A lysine near the target's N terminus was the most distinctive residue of the site, ringed in the starting model by acidic side chains of the binder. The target was an Hpt domain-containing protein from Roseibium, possibly a single domain of it, and the binder was a 91-residue minibinder.

Target sequence: MSLSKLDVLIAHHCETLKEMMNELTKLYRQGSSSGLPDAHTMGVLHKIKGSSGTIGFMNVNAAAASLEALLQASAANGWERDAYRCEIEKHLMSLENLVREIRPEQSSLFGRKI

Starting binder: MNKVLEIIDAFIEKVEREIEENPENGPEIEAVKYFLDQLRSAMEIFAPLPEDPEDFEILKILLKHILKTGGNVDKAKKLLEEFEKKIEEQR

The two are predicted to dock like this:
């Protein structure tokens, strides 16, 4: 039994997502005591959101979108309070867990006929 | 050279010009650019391989998925439909 080119692409993207998630986590931890994530950190999160949606990992896309929305709302409301940090870390951990356990078969595009 | 990557690159250039010419629509059109950049990165896996019809079918599958599932706005959807038309013209 052979994988299609699409299935190979999906499998490769699982590894790319893990790499981007590791970078996001590292960047967040480096900056967590100083307040809001910088533009680079937000850019990595945006790439996780966009690429996961493109390749059919809709749970990852939704979790990344929720974290992005939370961070944007926190910035809009003057994120200077420790109360928001706990909720952000919950969303980050949820996204990290999804990506850590990601498999190609979870993509809505996996196994599609070409 | 992989024709699929050339098509993606040409459309990325078109989208970049749209951003420059219509700054009020920038965020919406930048979302299209992010999609194309990610698509280009994904397809690079196949760059060393000979071209075949499957390459275009994969591109069309990914594009249709994004058009169906994206929370797109009219301008972004229109640009992606133009891209789909260009793909069909290159076959």
């Amino acid at each position: 039994m052979s994988l299609s080119k699409l299935d190979v692409l999906i499998a490769h993207h699982c590894e790319t997502l893990k790499e981007m998630m590791n970078e996001l986590t590292k960047l967040y931890r480096q900056g967590s005591s100083s307040g809001l994530p910088d533009a680079h950190t937000m850019g990595v999160l945006h790439k996780i959101k966009g690429s996961s949606g493109t390749i059919g990992f809709m749970n990852v896309n939704a979790a990344a979108a929720s974290l992005e929305a939370l961070l944007q709302a926190s910035a809009a409301n003057g994120w200077e309070r420790d109360a928001y940090r706990c909720e952000i870390e919950k969303h980050l951990m949820s996204l990290e867990n999804l990506v850590r356990e990601i498999r190609p078969e979870q993509s809505s595009l996996f196994g599609r006929k070409i | 050279m992989n024709k699929v990557l050339e098509i993606i690159d040409a459309f990325i250039e078109k989208v970049e010009r749209e951003i420059e010419e219509n700054p009020e629509n920038g965020p919406e059109i930048e979302a299209v650019k992010y999609f194309l950049d990610q698509l280009r990165s994904a397809m690079e896996i196949f760059a060393p391989l000979p071209e075949d019809p499957e390459d275009f079918e994969i591109l069309k599958i990914l594009l249709k998925h994004i058009l169906k599932t994206g929370g797109n706005v009219d301008k972004a959807k229109k640009l992606l439909e133009e891209f789909e038309k260009k793909i069909e013209e290159q076959r």

That lysine, Lys5, formed salt bridges with the binder's Asp52 and Asp55. The binder's helix 2 lay against target Leu9, His12, His46 and Ser51, and its helix 3 against target Lys5, Leu6, Thr54 and a C-terminal loop. All structures and outcomes below came from computation, and none was confirmed by experiment.

## Candidate 1: F46R

Swapped into the starting design, the F46R edit severely impaired predicted binding. The binder's Phe46, in helix 2, had rested against target Lys5 and Leu9, whereas the arginine variant could not be placed reliably. A positive charge probably suited neither the hydrophobic leucine nor the like-charged lysine.

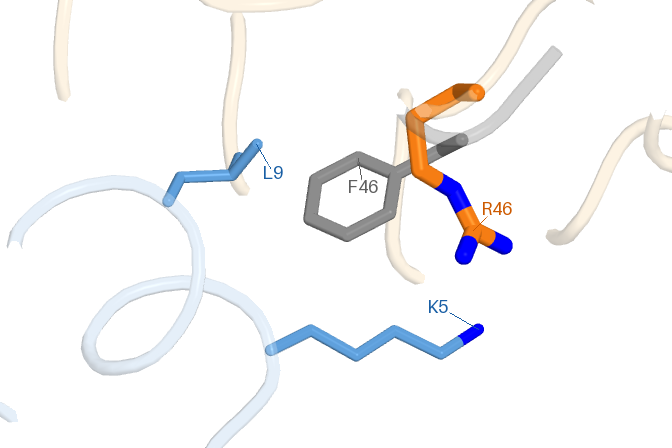
F46R beside target Lys5 and Leu9, with the old side chain in gray, the new one in orange and target residues in blue. Throughout, dashed lines are the polar contacts of just the one model drawn; only those that persist from model to model count as bonds in the text.

## Candidate 2: E57V

With E57V in place, the binder was predicted to underperform the starting design. Valine kept this helix 3 position in contact with target Ile114, but the binder's Glu54 lost its hydrogen bond to the backbone of target Lys5. Valine is a poorer helix former than glutamate and may have unsettled the neighboring turn.

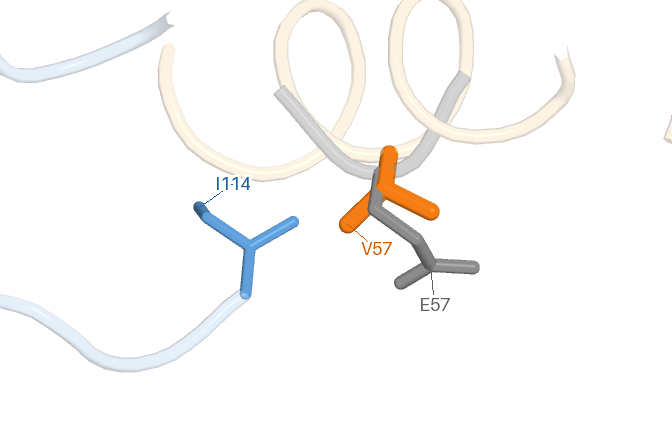
E57V beside target Ile114.

## Candidate 3: M43Q

The computed verdict on M43Q was greatly improved binding, making this the best design so far. The binder's Met43, in helix 2, had only grazed target Leu9, and glutamine made no lasting contact.

The differences lay elsewhere along the helix. Binder Asp37 gained a hydrogen bond to target His46, while binder Gln38 hydrogen-bonded to target Thr54 and binder Ser41 settled against it. Binder Tyr34, Ile45 and Phe46 lost contact with target His46, His12 and Lys5, respectively. The benefit therefore seemed indirect, perhaps a reseating of helix 2 that paired up polar groups.

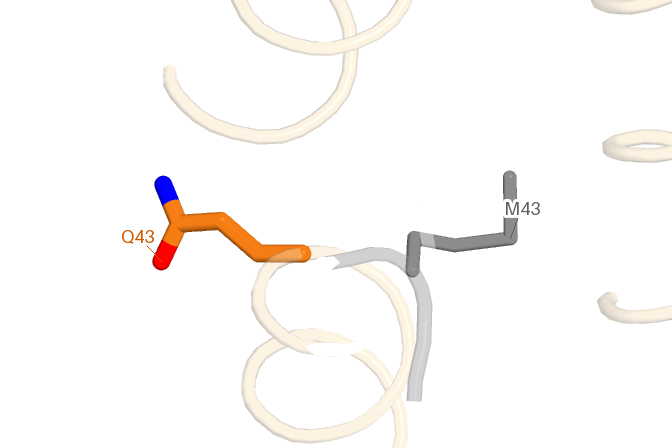
M43Q, with the old binder laid onto the new pose and no target residue near enough to draw.

## Candidate 4: K33I and I58V

Introduced together, K33I and I58V strongly boosted predicted binding, and both were carried forward with M43Q as the best design so far. Binder position 33, in helix 2, had no persistent target contact as either residue. In helix 3, Ile58 had touched target Lys5, Leu6, Leu9 and Ile114, and the smaller valine kept only Lys5 and Leu6. Binder Ile45 newly reached target Ser51. Trimming the side chain may have allowed a closer fit, but neither edit was tested alone, so neither could be credited.

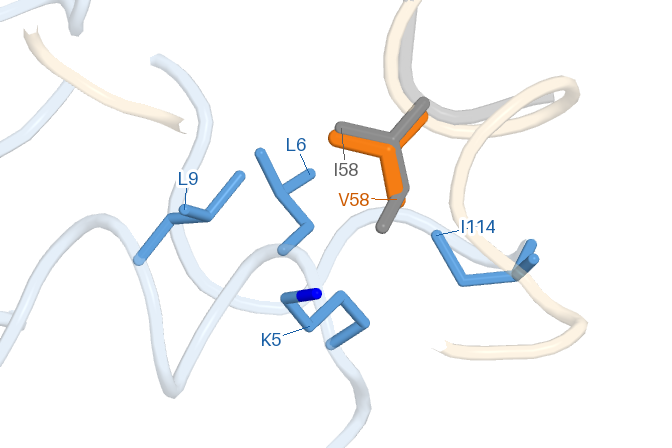
I58V among target Lys5, Leu6, Leu9 and Ile114.

## Candidate 5: D37Y

With D37Y in place, the binder was predicted to fall far behind the best design so far. Tyrosine gave up the hydrogen bond from helix 2 to target His46 and found no replacement. The pose shifted: binder Gln38 moved from target Thr54 to His13, binder Ser41 left Thr54, and binder Ile45 left His13. The short carboxylate had probably helped hold the helix in register.

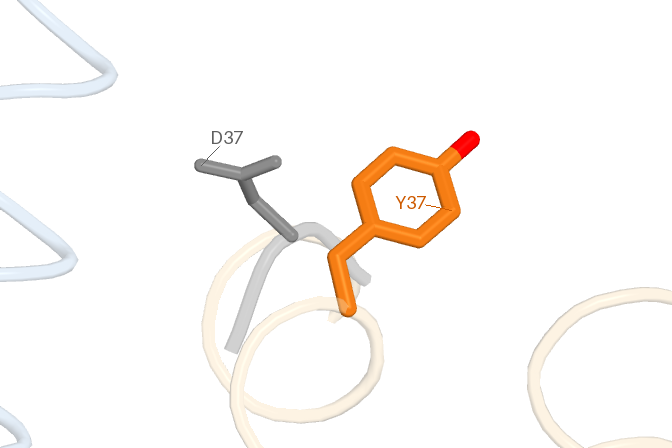
D37Y, with the old binder laid onto the new pose and no target residue within drawing range.

## Candidate 6: G26S and S41Y

The verdict on G26S with S41Y was reduced predicted binding. Binder position 26, in a loop, stayed clear of the target. In helix 2, Ser41 had sat against target Ser51 and Thr54, and tyrosine extended to Lys47 and Gly50 as well. However, binder Asp37 lost its bond to target His46, and binder Ile45 left target Ser51. The ring may have propped the helices apart, although this pair did not separate the two edits.

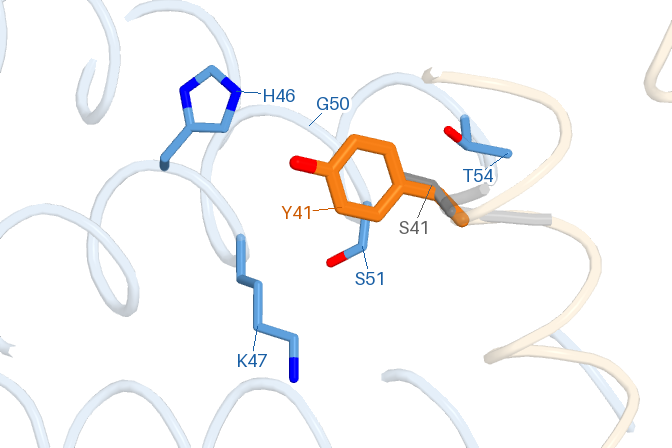
S41Y near target His46, Lys47, Gly50, Ser51 and Thr54.

## Candidate 7: S41Y

Swapped alone into the best design so far, S41Y sharply impaired modelled binding. The tyrosine touched target Lys47, Gly50 and Ser51 but not Thr54, and binder Ile45 again left target Ser51. This suggested that the flat patch around target Gly50 and Ser51 had little room for a ring. The contacts did not clearly explain why the loss was milder with G26S.

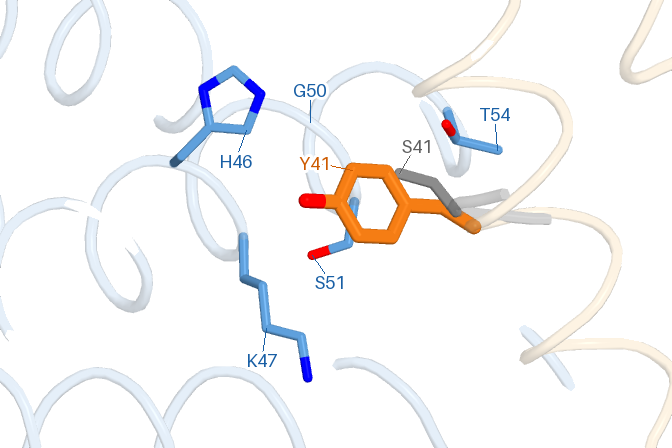
S41Y alongside target His46, Lys47, Gly50, Ser51 and Thr54.

## Candidate 8: E51M

Carrying E51M, the binder appeared in the model to bind far less well than the best design so far. Its Glu51, in the loop between helices 2 and 3, had only brushed target Lys5, and methionine made no stable contact. Binder Leu49 came away from target Lys5 and Val8, and binder Ile45 from target Ser51. The glutamate may have supported the loop's shape or attracted the lysine from a distance.

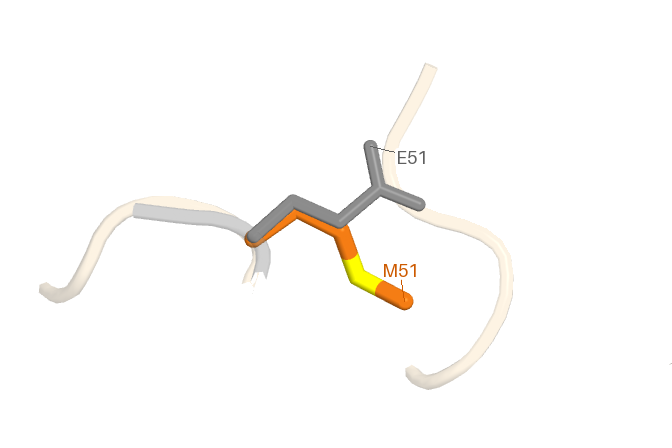
E51M, with no target residue close enough to show.

## Candidate 9: I61L

The computed verdict on I61L was much reduced binding. The binder's Ile61, in helix 3, had contacted target Leu6, and leucine added Leu109 and Arg112. Yet binder Asp37 lost its hydrogen bond to target His46. The different branching may have tilted the binder, so that wider local contact came at a cost elsewhere.

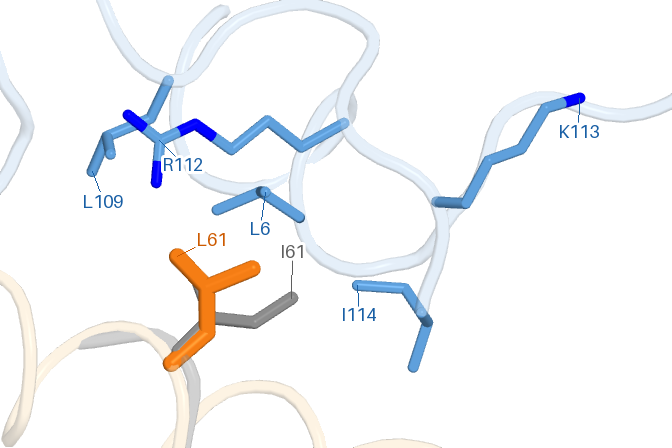
I61L near target Leu6, Leu109, Arg112, Lys113 and Ile114.

## Candidate 10: P48M

Swapped into the best design so far, P48M left predicted binding essentially unaltered and was not kept. Proline and methionine at this binder loop position both lay against target His12. Binder Gln38 and Ser41 gained hydrogen bonds to target Thr54, while binder Ile45 left target Ser51. These changes may have offset each other, and the proline ring seemed dispensable.

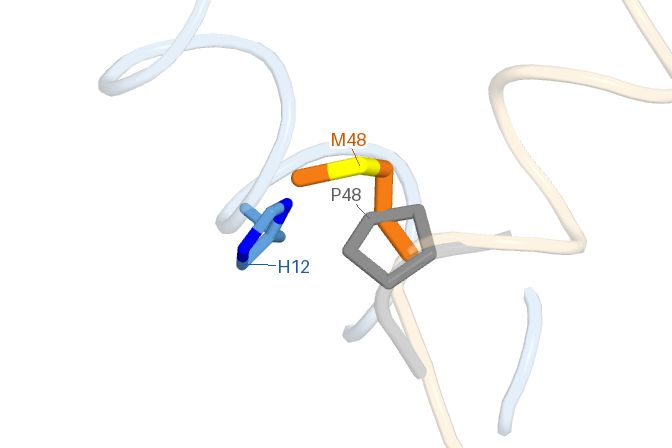
P48M beside target His12.

## Candidate 11: N25S and D37Y

With N25S and D37Y in place, the binder was predicted to trail the best design so far by a wide margin. No dependable pose emerged. The binder's loop residue Asn25 had not engaged the target, whereas its Asp37 had bonded to target His46. Since D37Y alone had been damaging, it was the likelier cause.

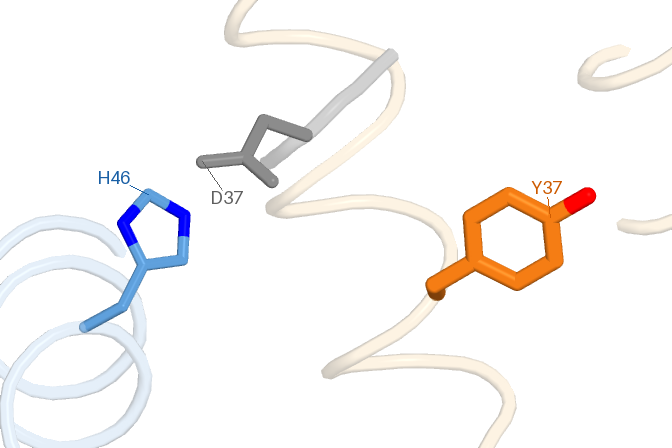
D37Y near target His46, with the variant laid onto the earlier design's pose.

## Candidate 12: I45W

The verdict on I45W was a steep fall in predicted binding, with the binder's placement left uncertain. Its Ile45, in helix 2, had nestled among target Leu9, His13, Ser51, Thr54 and Ile55. That pocket was probably already filled by a compact aliphatic side chain and could not take an indole.

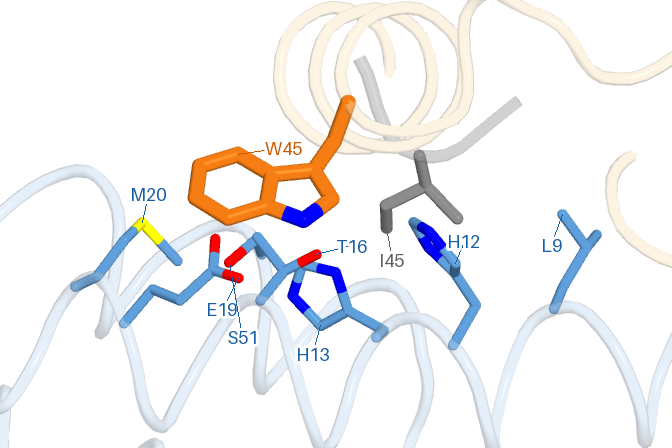
I45W among target Leu9, His12, His13, Thr16, Glu19, Met20 and Ser51, with the variant laid onto the earlier design's pose.

## Candidate 13: Q38D and L62F

Made together, Q38D and L62F badly impaired predicted binding and yielded no trustworthy pose. The binder's Gln38 had hydrogen-bonded to target Thr54 and the backbone of Gly50. Aspartate is shorter and cannot donate such bonds. The binder's Leu62, in helix 3, had lightly touched target Leu6, Thr54, Ile55 and Leu109, where phenylalanine may have been too bulky. Either edit could have been responsible.

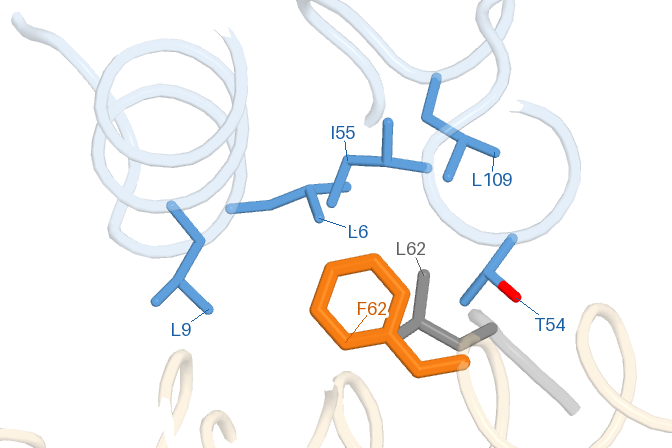
L62F among target Leu6, Leu9, Thr54, Ile55 and Leu109.

## Candidate 14: D37Y and T69N

With D37Y and T69N in place, the binder was computed to be far weaker than the best design so far. Tyrosine again forfeited the bond to target His46, and asparagine dropped Thr69's faint contact from helix 3 to target Met58. Binder Leu49 also left target Lys5. D37Y could have accounted for the loss, leaving the effect of T69N unknown.

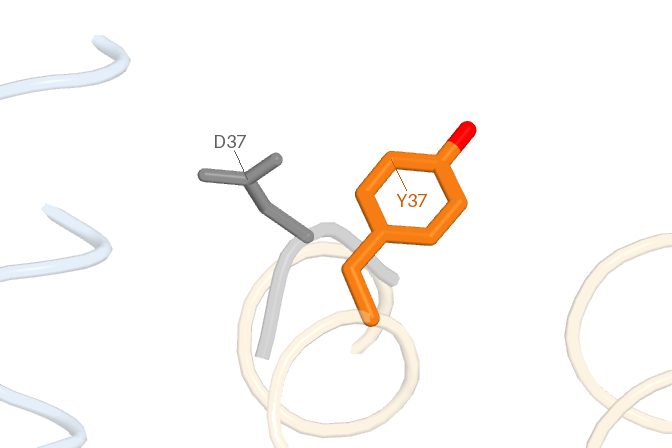
D37Y, with the old binder laid onto the new pose and no target residue near enough to appear.

## Candidate 15: V4L and D37Y

The modelled verdict on V4L with D37Y was greatly reduced binding, without a reliable pose. The binder's Val4, in helix 1, had made no sustained target contact. Losing the bond from binder Asp37 to target His46 was again the simplest explanation.

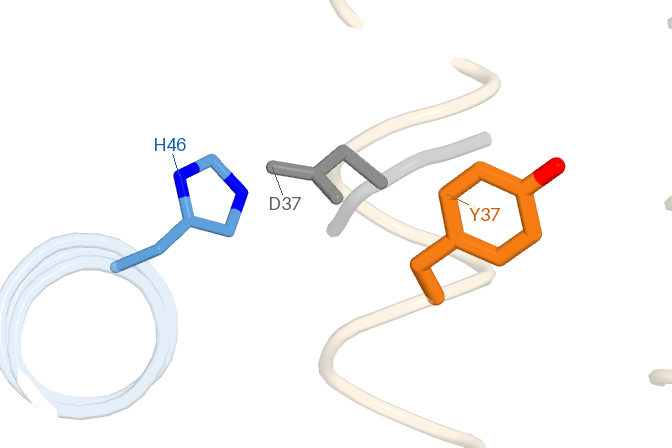
D37Y beside target His46, with the variant superposed on the earlier design's pose.

## Candidate 16: S41D and E54D

Swapped into the best design so far, S41D and E54D heavily impaired predicted binding. Binder Asp41 lost serine's contacts with target Ser51 and Thr54, perhaps because a charge was costly to bury there. In helix 3, binder Asp54 still touched target Ile114 but lost glutamate's packing and backbone hydrogen bond with Lys5, presumably for lack of reach. Binder Asp37 and Ile45 also parted from target His46 and Ser51, respectively. The two edits' shares could not be separated.

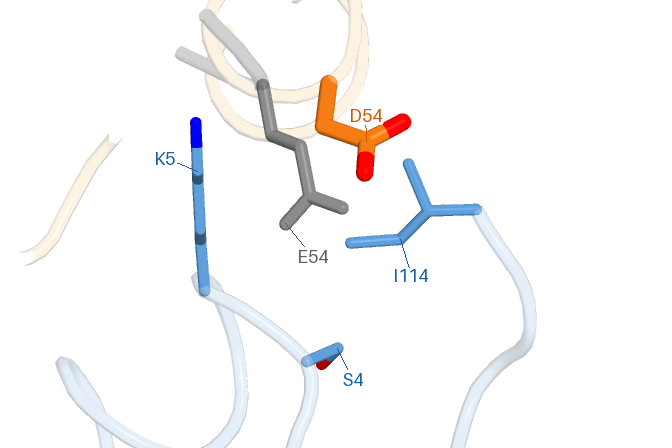
E54D near target Ser4, Lys5 and Ile114.

## The resulting design

The best design overall was candidate 4, carrying K33I, M43Q and I58V. It had a confidently modelled interface and far better predicted binding than the start.

Final binder: MNKVLEIIDAFIEKVEREIEENPENGPEIEAVIYFLDQLRSAQEIFAPLPEDPEDFEVLKILLKHILKTGGNVDKAKKLLEEFEKKIEEQR

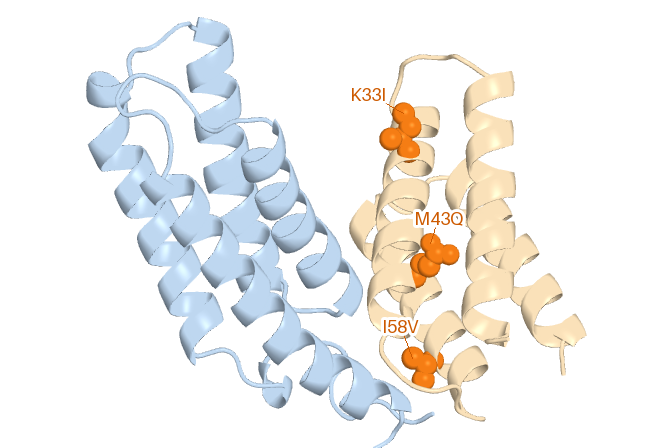
The whole final complex, with the target in pale blue, the binder in pale orange and side chains that differ from the start as orange spheres.

The predictions favored a compact hydrophobic center: binder Ile45 in the pocket by target Leu9 and Ile55, Phe46 and Leu49 against target Leu9, and Val58 and Ile61 against target Leu6. On one side, they favored binder Asp37 bonded to target His46, Gln38 bonded to target Gly50 and Thr54, and a small, neutral Ser41. On the other, they favored an acidic binder surface around target Lys5, with Asp55 forming a salt bridge, Glu54 reaching the backbone, and Glu51 and Glu57 retained. Glutamine was preferred to methionine at binder position 43, just outside the interface.

The changes to avoid, by these predictions, were large rings at binder positions 37, 41 and 45, a positive charge at 46, leucine at 61, and hydrophobic replacements for the glutamates at 51 and 57.